# Mutating a nanobody against a GIY-YIG domain protein

The target is a GIY-YIG domain-containing protein from Katanobacteria, and the sequence used here may be just one domain of it. The binder is a nanobody of 121 residues.

Target sequence: MYHVYLLKDDSSKLYLGYSRNLKLAMDQHLHGKIAATRRMNNPFLYYYESYDDEHIAKEREKDLKSYGQSYSDLLKRIQLHIV

Starting nanobody: QVQLQESGGGLVQAGGSLRLSCAASGRIGSPHSFGWFRQAPGTEREFVAAILREFEITYYADSVKGRFTISIDKAKNTVYLQMNSLKPEDTAVYYCAASPLPRPRTGYDYWGQGTQVTVSS

The predicted pose of the binder on its target:
């Protein structure tokens, strides 16, 4: 499985990532082993998508990392599921 | 509706261990996350540990890292908190919490009644 994911921290900062092993990736983020997220306060797994096909997952990652309409649409959809 | 039942609390000497259990039941499907919180007299309830059911991703408060381990038995929908090297400062009522959303530290929707843990010196 190939995962595209979002982390969120206490200040509502977001980080968009990709991993083949989400548990390992989260362990690395939480122990400060990933520079891009080391400054985040208590980052947590806010959202994820999982794919059987690496090519599809990498295309999704690329599309979201343009931070355009697809990214904005995703954020709106996540917030619609707020309890 | 989800119901949470904690068990395993008690009196233990400093340096000892306890294992708390939290059985989840109810009509909502599997919650996405479980957490443990604790509250000592005269303090605010504080986060202890959380686990996301899907990938068993775990989160810990700094004060318990290396001493406490959260785990889940997905088949029983039961969460455990293994507490080792207990200190008098760990004395509190421990609460199990659950959410249908991936929530590690705040915003939990369902809460158990609590189980007392007392650590004597």
């Amino acid at each position: 499985m190939y995962h595209v994911y979002l982390l969120k921290d206490d200040s509502s900062k977001l980080y968009l990532g990709y991993s083949r092993n989400l548990k390992l990736a989260m362990d690395q983020h939480l122990h400060g082993k990933i520079a891009a997220t080391r400054r985040m306060n208590n980052p947590f797994l806010y959202y994820y998508e999982s794919y059987d096909d690496e090519h599809i997952a990498k295309e999704r990652e690329k599309d979201l990392k343009s931070y355009g309409q697809s990214y904005s649409d995703l954020l709106k959809r996540i917030q619609l599921h707020i309890v | 509706q989800v119901q949470l039942q904690e068990s395993g609390g008690g009196l233990v000497q400093a340096g000892g261990s306890l294992r708390l259990s939290c059985a989840a039941s109810g009509r909502i499907g599997s919650p996405h996350s479980f957490g443990w919180f604790r509250q000592a007299p005269g303090t605010e309830r504080e986060f202890v540990a959380a686990i996301l059911r899907e990938f068993e991703i775990t989160y810990y408060a700094d004060s318990v890292k290396g001493r406490f381990t959260i785990s889940i038995d997905k088949a029983k929908n039961t969460v455990y908190l293994q507490m080792n090297s207990l200190k008098p400062e760990d004395t509190a009522v421990y609460y199990c919490a659950a959410s249908p959303l991936p929530r590690p530290r705040t915003g939990y929707d369902y809460w158990g009644q609590g189980t007392q843990v007392t650590v004597s010196s």

Residues are numbered sequentially along each chain, not by an antibody convention. Every structure here is computed, and every statement about binding rests on a prediction, with nothing measured.

The site on the target combines helical residues (Leu22, Lys23, Met26, Leu30), strand residues (His3, Phe44, Leu45, Tyr48) and Asn42 in a loop. The starting nanobody meets it mainly through CDR2. Its Leu52 rests on Leu45, Phe55 on His3, Leu22 and Tyr48, and Ile57 on Lys23 and Met26. Its Tyr59 lies against Met26, Leu30 and Phe44 and hydrogen bonds to the Leu45 backbone. From CDR3, Pro104 touches Phe44 and Arg105 hydrogen bonds to Asn42.

Each mutant is made from, and compared with, the best design so far, called the template.

## 1. Glu54 to Tyr and Asp109 to His

This pair is predicted to weaken binding greatly. In the template, Glu54 of CDR2 only grazes the target's Tyr48, and Asp109 of CDR3 has no lasting contact. The mutant cannot be placed on the target with confidence, and those sparse contacts do not explain why. Neither mutation is kept.

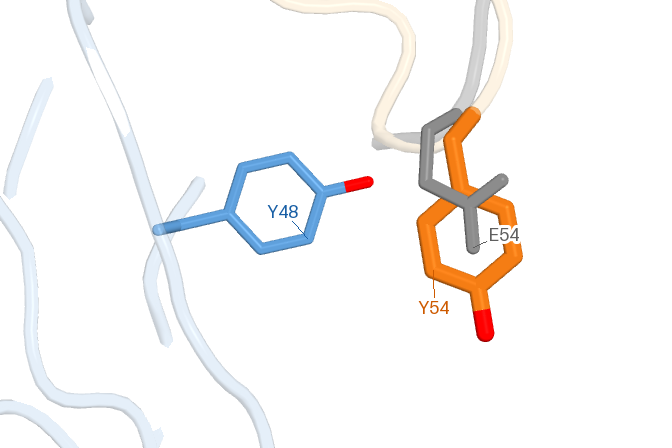
Glu54 to Tyr beside the target's Tyr48, with the old side chain gray, the new one orange and target residues blue. Each close-up shows one of several predicted models, with close polar atoms joined by dashes; the text goes by what most predictions agree on, which may be fewer bonds.

## 2. Glu56 to Asn and Ile57 to Asp

The mutant comes out far behind in the prediction and has no reliable pose. In the template's CDR2, Glu56 brushes the target's Lys23, while Ile57 packs against Lys23 and Met26. A charged aspartate is a poor substitute for a branched hydrocarbon beside methionine, which may be the problem, though the two mutations cannot be separated. The template stays.

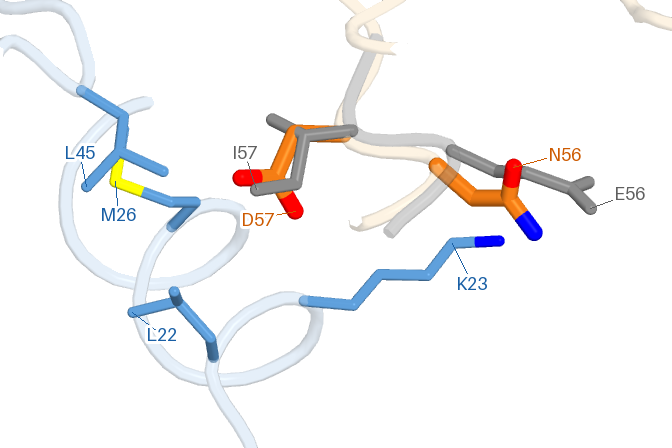
Ile57 to Asp and Glu56 to Asn, laid onto the template's pose near the target's Leu22, Lys23, Met26 and Leu45.

## 3. Phe55 to Leu and Pro104 to Val

The predicted effect is strongly negative, and no dependable complex emerges. Phe55 had bridged the target's His3, Leu22 and Tyr48, and Pro104 had rested on Phe44. Both replacements are hydrophobic, so shape may matter here: leucine lacks a flat ring, and valine lacks proline's hold on the backbone. Both are discarded.

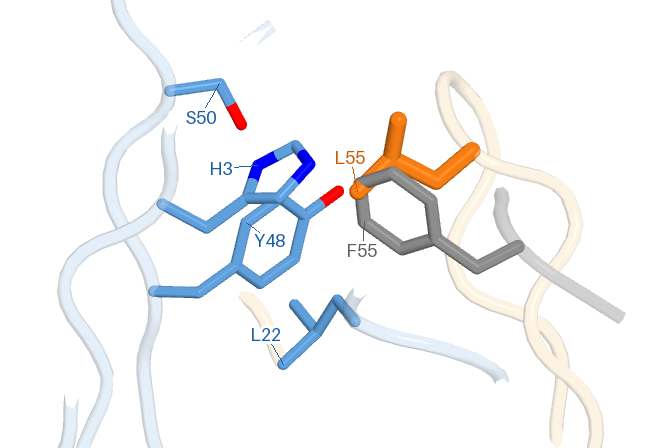
Phe55 to Leu among the target's His3, Leu22, Tyr48 and Ser50.

## 4. Tyr59 to Phe and Arg105 to Gly

This mutant is predicted to bind worse and is dropped. Without its hydroxyl, residue 59 no longer bonds to the target's Leu45 backbone, and it leaves Met26 and Phe44 to lie on Leu30 and His31. Gly105 loses arginine's hold on Asn42.

The whole pose shifts. The binder's Phe55 trades His3 and Tyr48 for packing and a backbone hydrogen bond with Lys23, Ile57 reaches Asp27, and Leu52 leaves Leu45. The two lost hydrogen bonds may have helped set the nanobody's position.

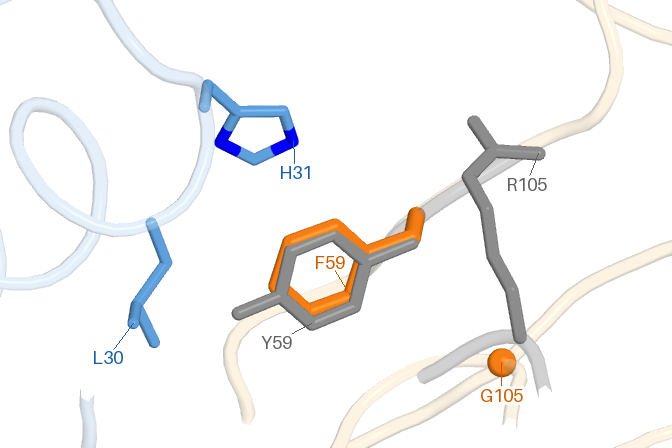
Tyr59 to Phe and Arg105 to Gly, with the old binder laid onto the new pose and the target's Leu30 and His31 drawn.

## 5. Pro31 to Asp

This mutation is predicted to strengthen binding. Pro31 in CDR1 has no steady contact, whereas Asp31 packs against the target's Tyr48 and hydrogen bonds to it. A carboxylate is a good acceptor for a tyrosine hydroxyl, and the new bond seems to outweigh the loss of the binder's Leu52 packing on Leu45. The mutant becomes the template.

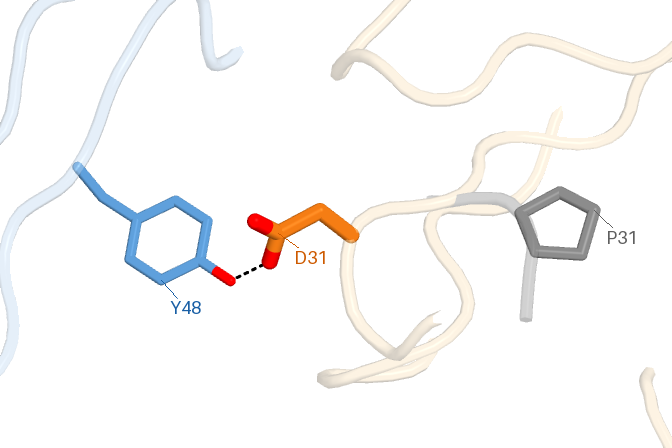
Pro31 to Asp beside the target's Tyr48, with the old binder laid onto the new pose.

## 6. Phe55 to Tyr and Pro102 to Glu

Together these come out behind in the prediction. Tyr55 keeps the ring's contacts with the target's His3, Leu22 and Tyr48 and adds a hydrogen bond to Ser50. Glu102 in CDR3 skims Phe44, Leu45 and Tyr48 as proline did, but no longer Tyr46. The binder's Leu52 returns to Leu45, while Asp31 loses Tyr48 altogether. A new hydrogen bond may bring no net gain when another is lost, and the template is unchanged.

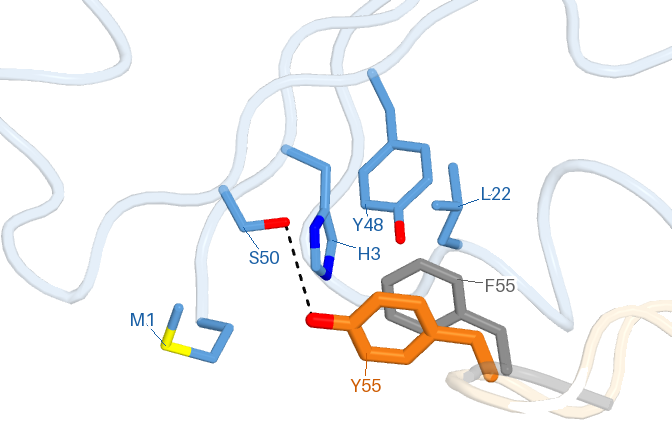
Phe55 to Tyr with the target's Met1, His3, Leu22, Tyr48 and Ser50.

## 7. Arg105 to Gln

The predicted effect is about neutral. Arginine packs on the target's Asn42 and hydrogen bonds to it, while the shorter glutamine hardly reaches it. This template appears to tolerate the loss, but with nothing gained, Arg105 stays.

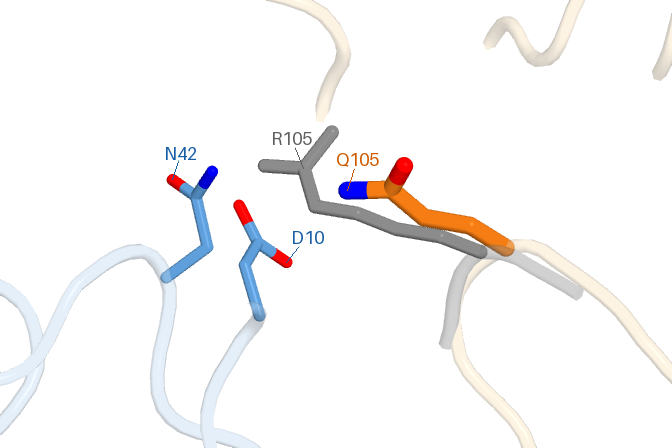
Arg105 to Gln near the target's Asp10 and Asn42.

## 8. Leu52 to Asn

Here the prediction is for better binding. Leu52 in CDR2 only brushes the target's Leu45 in this template, and Asn52 makes no steady contact at all. The gains lie elsewhere in the binder: Phe55 now packs on Leu45, Pro102 on Tyr46 and Arg103 on Phe44, although Ile57 loses Lys23. The polar replacement may let the loops settle more closely onto the target's strand. Asn52 is carried forward.

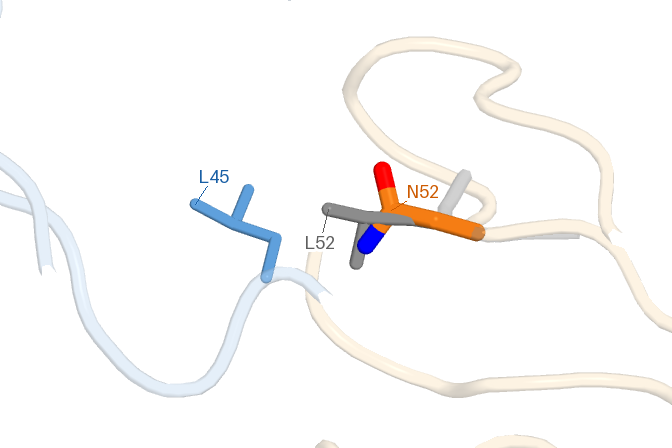
Leu52 to Asn near the target's Leu45.

## 9. Asp31 to Gln

Predicted binding weakens. Gln31 still packs on the target's Tyr48 but makes no hydrogen bond to it. The binder's Glu54 gains packing on Tyr48 and Leu101 on His81, while Phe55 leaves Leu45 and Arg105 loses its bond to Asn42. With both proline and glutamine behind aspartate, the short, charged acceptor seems to suit this spot, and it is retained.

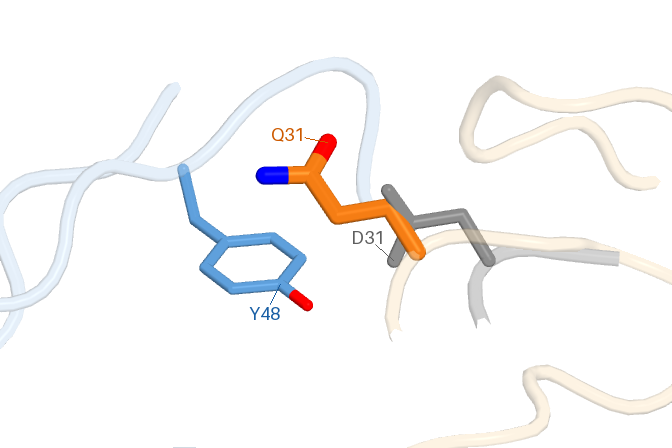
Asp31 to Gln beside the target's Tyr48.

## 10. Glu54 to Arg and Gly107 to Asn

The predicted effect is positive. Where Glu54 only grazed the target's Tyr48, Arg54 packs against it and forms a hydrogen bond, roles that suit a long side chain with a flat, hydrogen-donating tip. The binder's Pro102 also gains packing on Phe44. Residue 107 in CDR3 has no steady contact before or after. The contacts point toward Arg54, but this mutant alone cannot assign the credit. Both mutations enter the template.

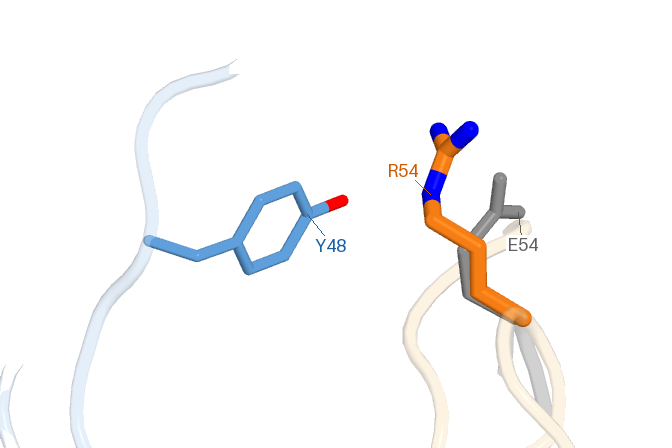
Glu54 to Arg beside the target's Tyr48.

## 11. Arg105 to Ala

This single mutation is predicted to weaken binding sharply. Alanine is too short to engage the target's Asn42. The binder's Pro102 also loses Phe44 and Tyr46, and Arg103 is no longer close to the like-charged Lys8. In this template, Arg105 may steady the CDR3 loop beyond its own contact, and it is kept.

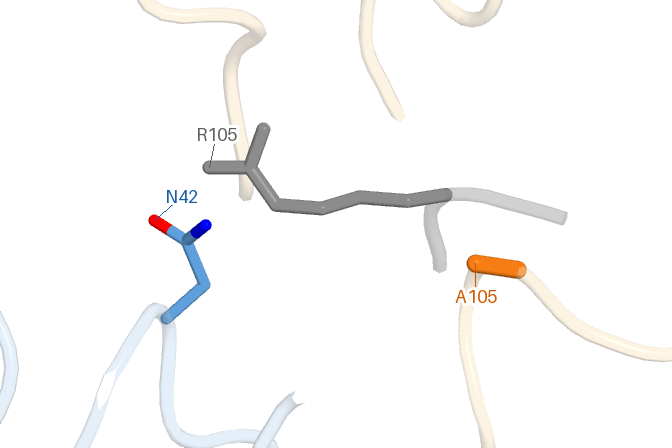
Arg105 to Ala near the target's Asn42.

## 12. Tyr59 to Phe and Arg105 to Leu

The mutant falls far behind in the prediction, with no trustworthy pose. The new side chains cannot supply the hydrogen bonds that Tyr59 makes to the target's Leu45 backbone and Arg105 makes to Asn42. Since alanine at 105 is very costly by itself, the share due to Phe59 is unknown. The template stands.

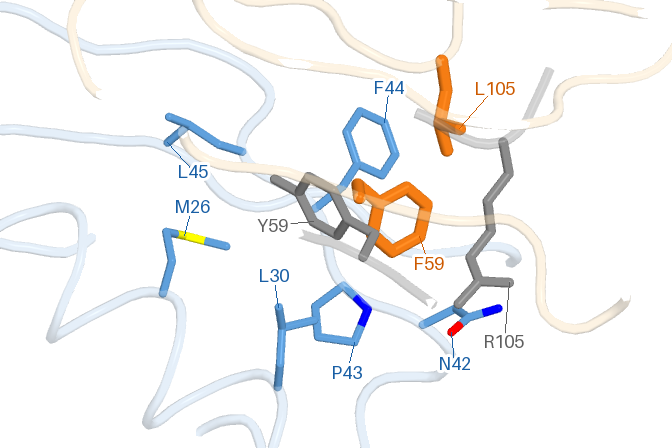
Tyr59 to Phe and Arg105 to Leu with the target's Met26, Leu30, Asn42, Pro43, Phe44 and Leu45.

## 13. Arg54 to Leu and Glu56 to Trp

These mutations are predicted to make binding much worse. Leu54 has only a glancing contact with the target's Tyr48 and no hydrogen bond. Trp56 packs on Lys23, which glutamate only brushed, but the binder's Arg103 loses Phe44 and its closeness to Lys8. The added packing apparently does not repay these losses, and the pair is set aside.

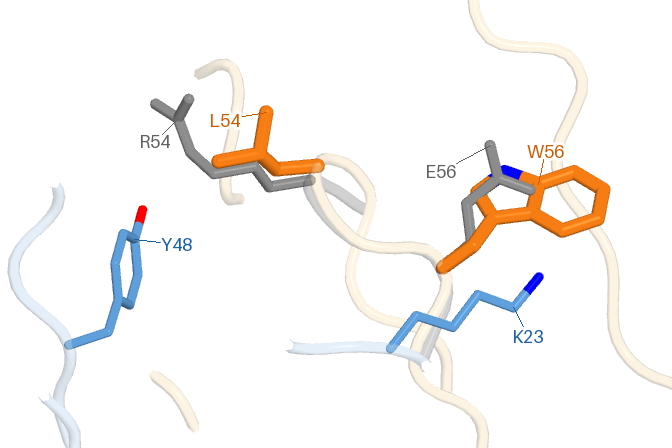
Arg54 to Leu and Glu56 to Trp near the target's Lys23 and Tyr48.

## 14. Pro100 to Met and Arg103 to Lys

The predicted effect of this CDR3 pair is negative. Residue 100 has no steady target contact in either form. Lys103 keeps the packing on the target's Phe44 and avoids arginine's close approach to the positive Lys8. That should help, so the contacts do not explain the result. Losing proline's rigidity is one possible cause. Neither mutation is adopted.

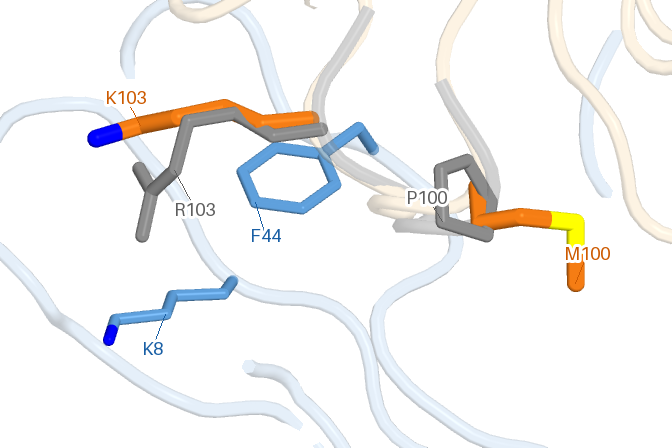
Arg103 to Lys and Pro100 to Met, with the target's Lys8 and Phe44.

## 15. Arg105 to Gln

On the current template, this mutation is predicted to bind far worse. Glutamine again gives up the hydrogen bond and most of the contact with the target's Asn42, and the binder's Arg103 moves away from Lys8. The same mutation was neutral in mutant 7, before Asn52, Arg54 and Asn107 arrived. The interface seems to have come to depend on Arg105, which remains. A tolerance found on one template need not carry over to the next.

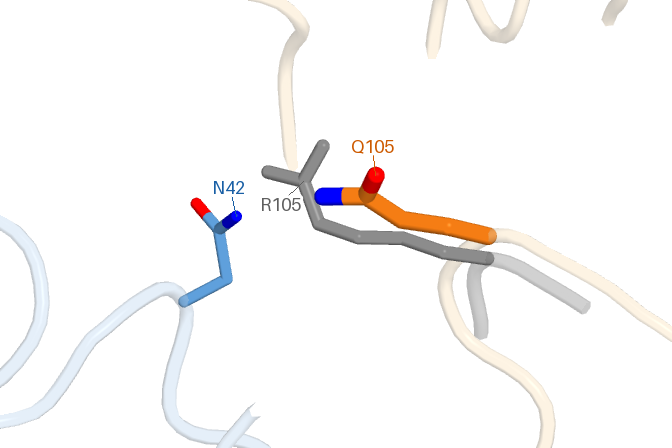
Arg105 to Gln beside the target's Asn42.

## 16. Arg54 to Glu

Restoring glutamate comes out behind in the prediction. Residue 54 goes back to grazing the target's Tyr48, and the binder's Pro102 loses Phe44, undoing the contacts gained in mutant 10. Because Asn107 is still present, this isolates a predicted benefit of Arg54, which is kept. Whether Asn107 adds anything remains open.

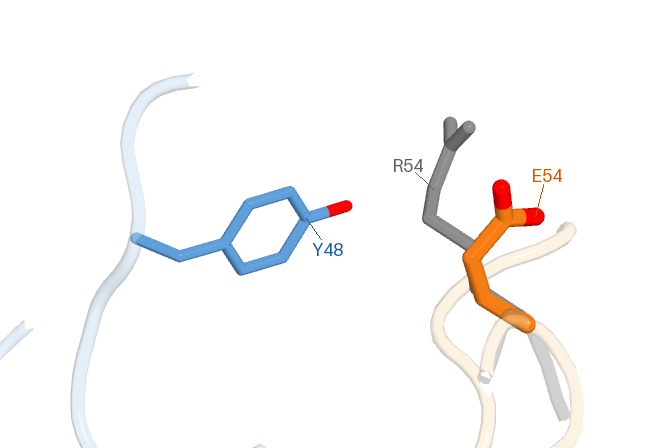
Arg54 to Glu beside the target's Tyr48.

## The resulting design

The best design is mutant 10, which carries Pro31 to Asp, Leu52 to Asn, Glu54 to Arg and Gly107 to Asn. It is predicted to bind far better than the starting nanobody, and its interface is modelled with confidence.

Final nanobody: QVQLQESGGGLVQAGGSLRLSCAASGRIGSDHSFGWFRQAPGTEREFVAAINRRFEITYYADSVKGRFTISIDKAKNTVYLQMNSLKPEDTAVYYCAASPLPRPRTNYDYWGQGTQVTVSS

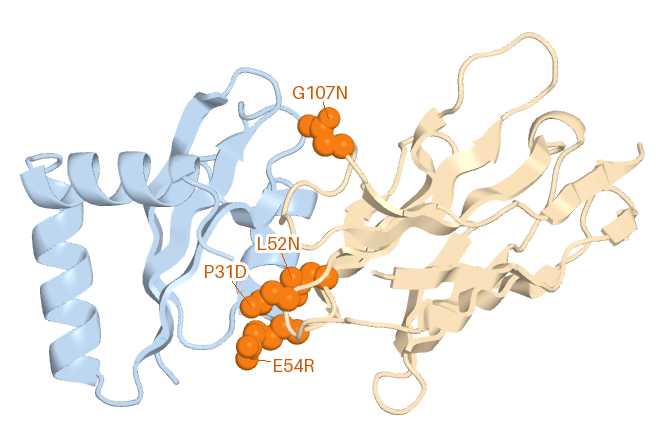
The whole final complex, with the target pale blue, the binder pale orange and the side chains that differ from the start as orange spheres.

## What this target wants from a binder

The predictions favor a hydrophobic core held in place by hydrogen bonds. The binder's Phe55 covers the target's His3, Leu22, Leu45 and Tyr48, and Ile57 covers Lys23, Met26 and Leu45. Tyr59 packs on Leu30 and Phe44 while bonding to the Leu45 backbone. Pro102, Arg103 and Pro104 gather around Phe44, with Pro102 also on Tyr46. These residues were only changed in paired mutants, so their individual importance is inferred.

The clearest preferences come from single mutations. The target's Tyr48 is best served by two hydrogen-bonding partners, a short aspartate at binder position 31 and a long arginine at 54. Asn42 calls for arginine at 105 in the final design. Position 52 does better with asparagine than leucine, apparently by improving other residues' packing.

The predictions argue against shortening Arg105 in this design, putting glutamine at 31 or returning glutamate to 54. More tentatively, they discourage a charge at 57, removing the ring at 55 or the hydroxyl at 59, and replacing the CDR3 prolines. A new contact is not favored when it comes with the loss of the hydrogen bonds to Tyr48.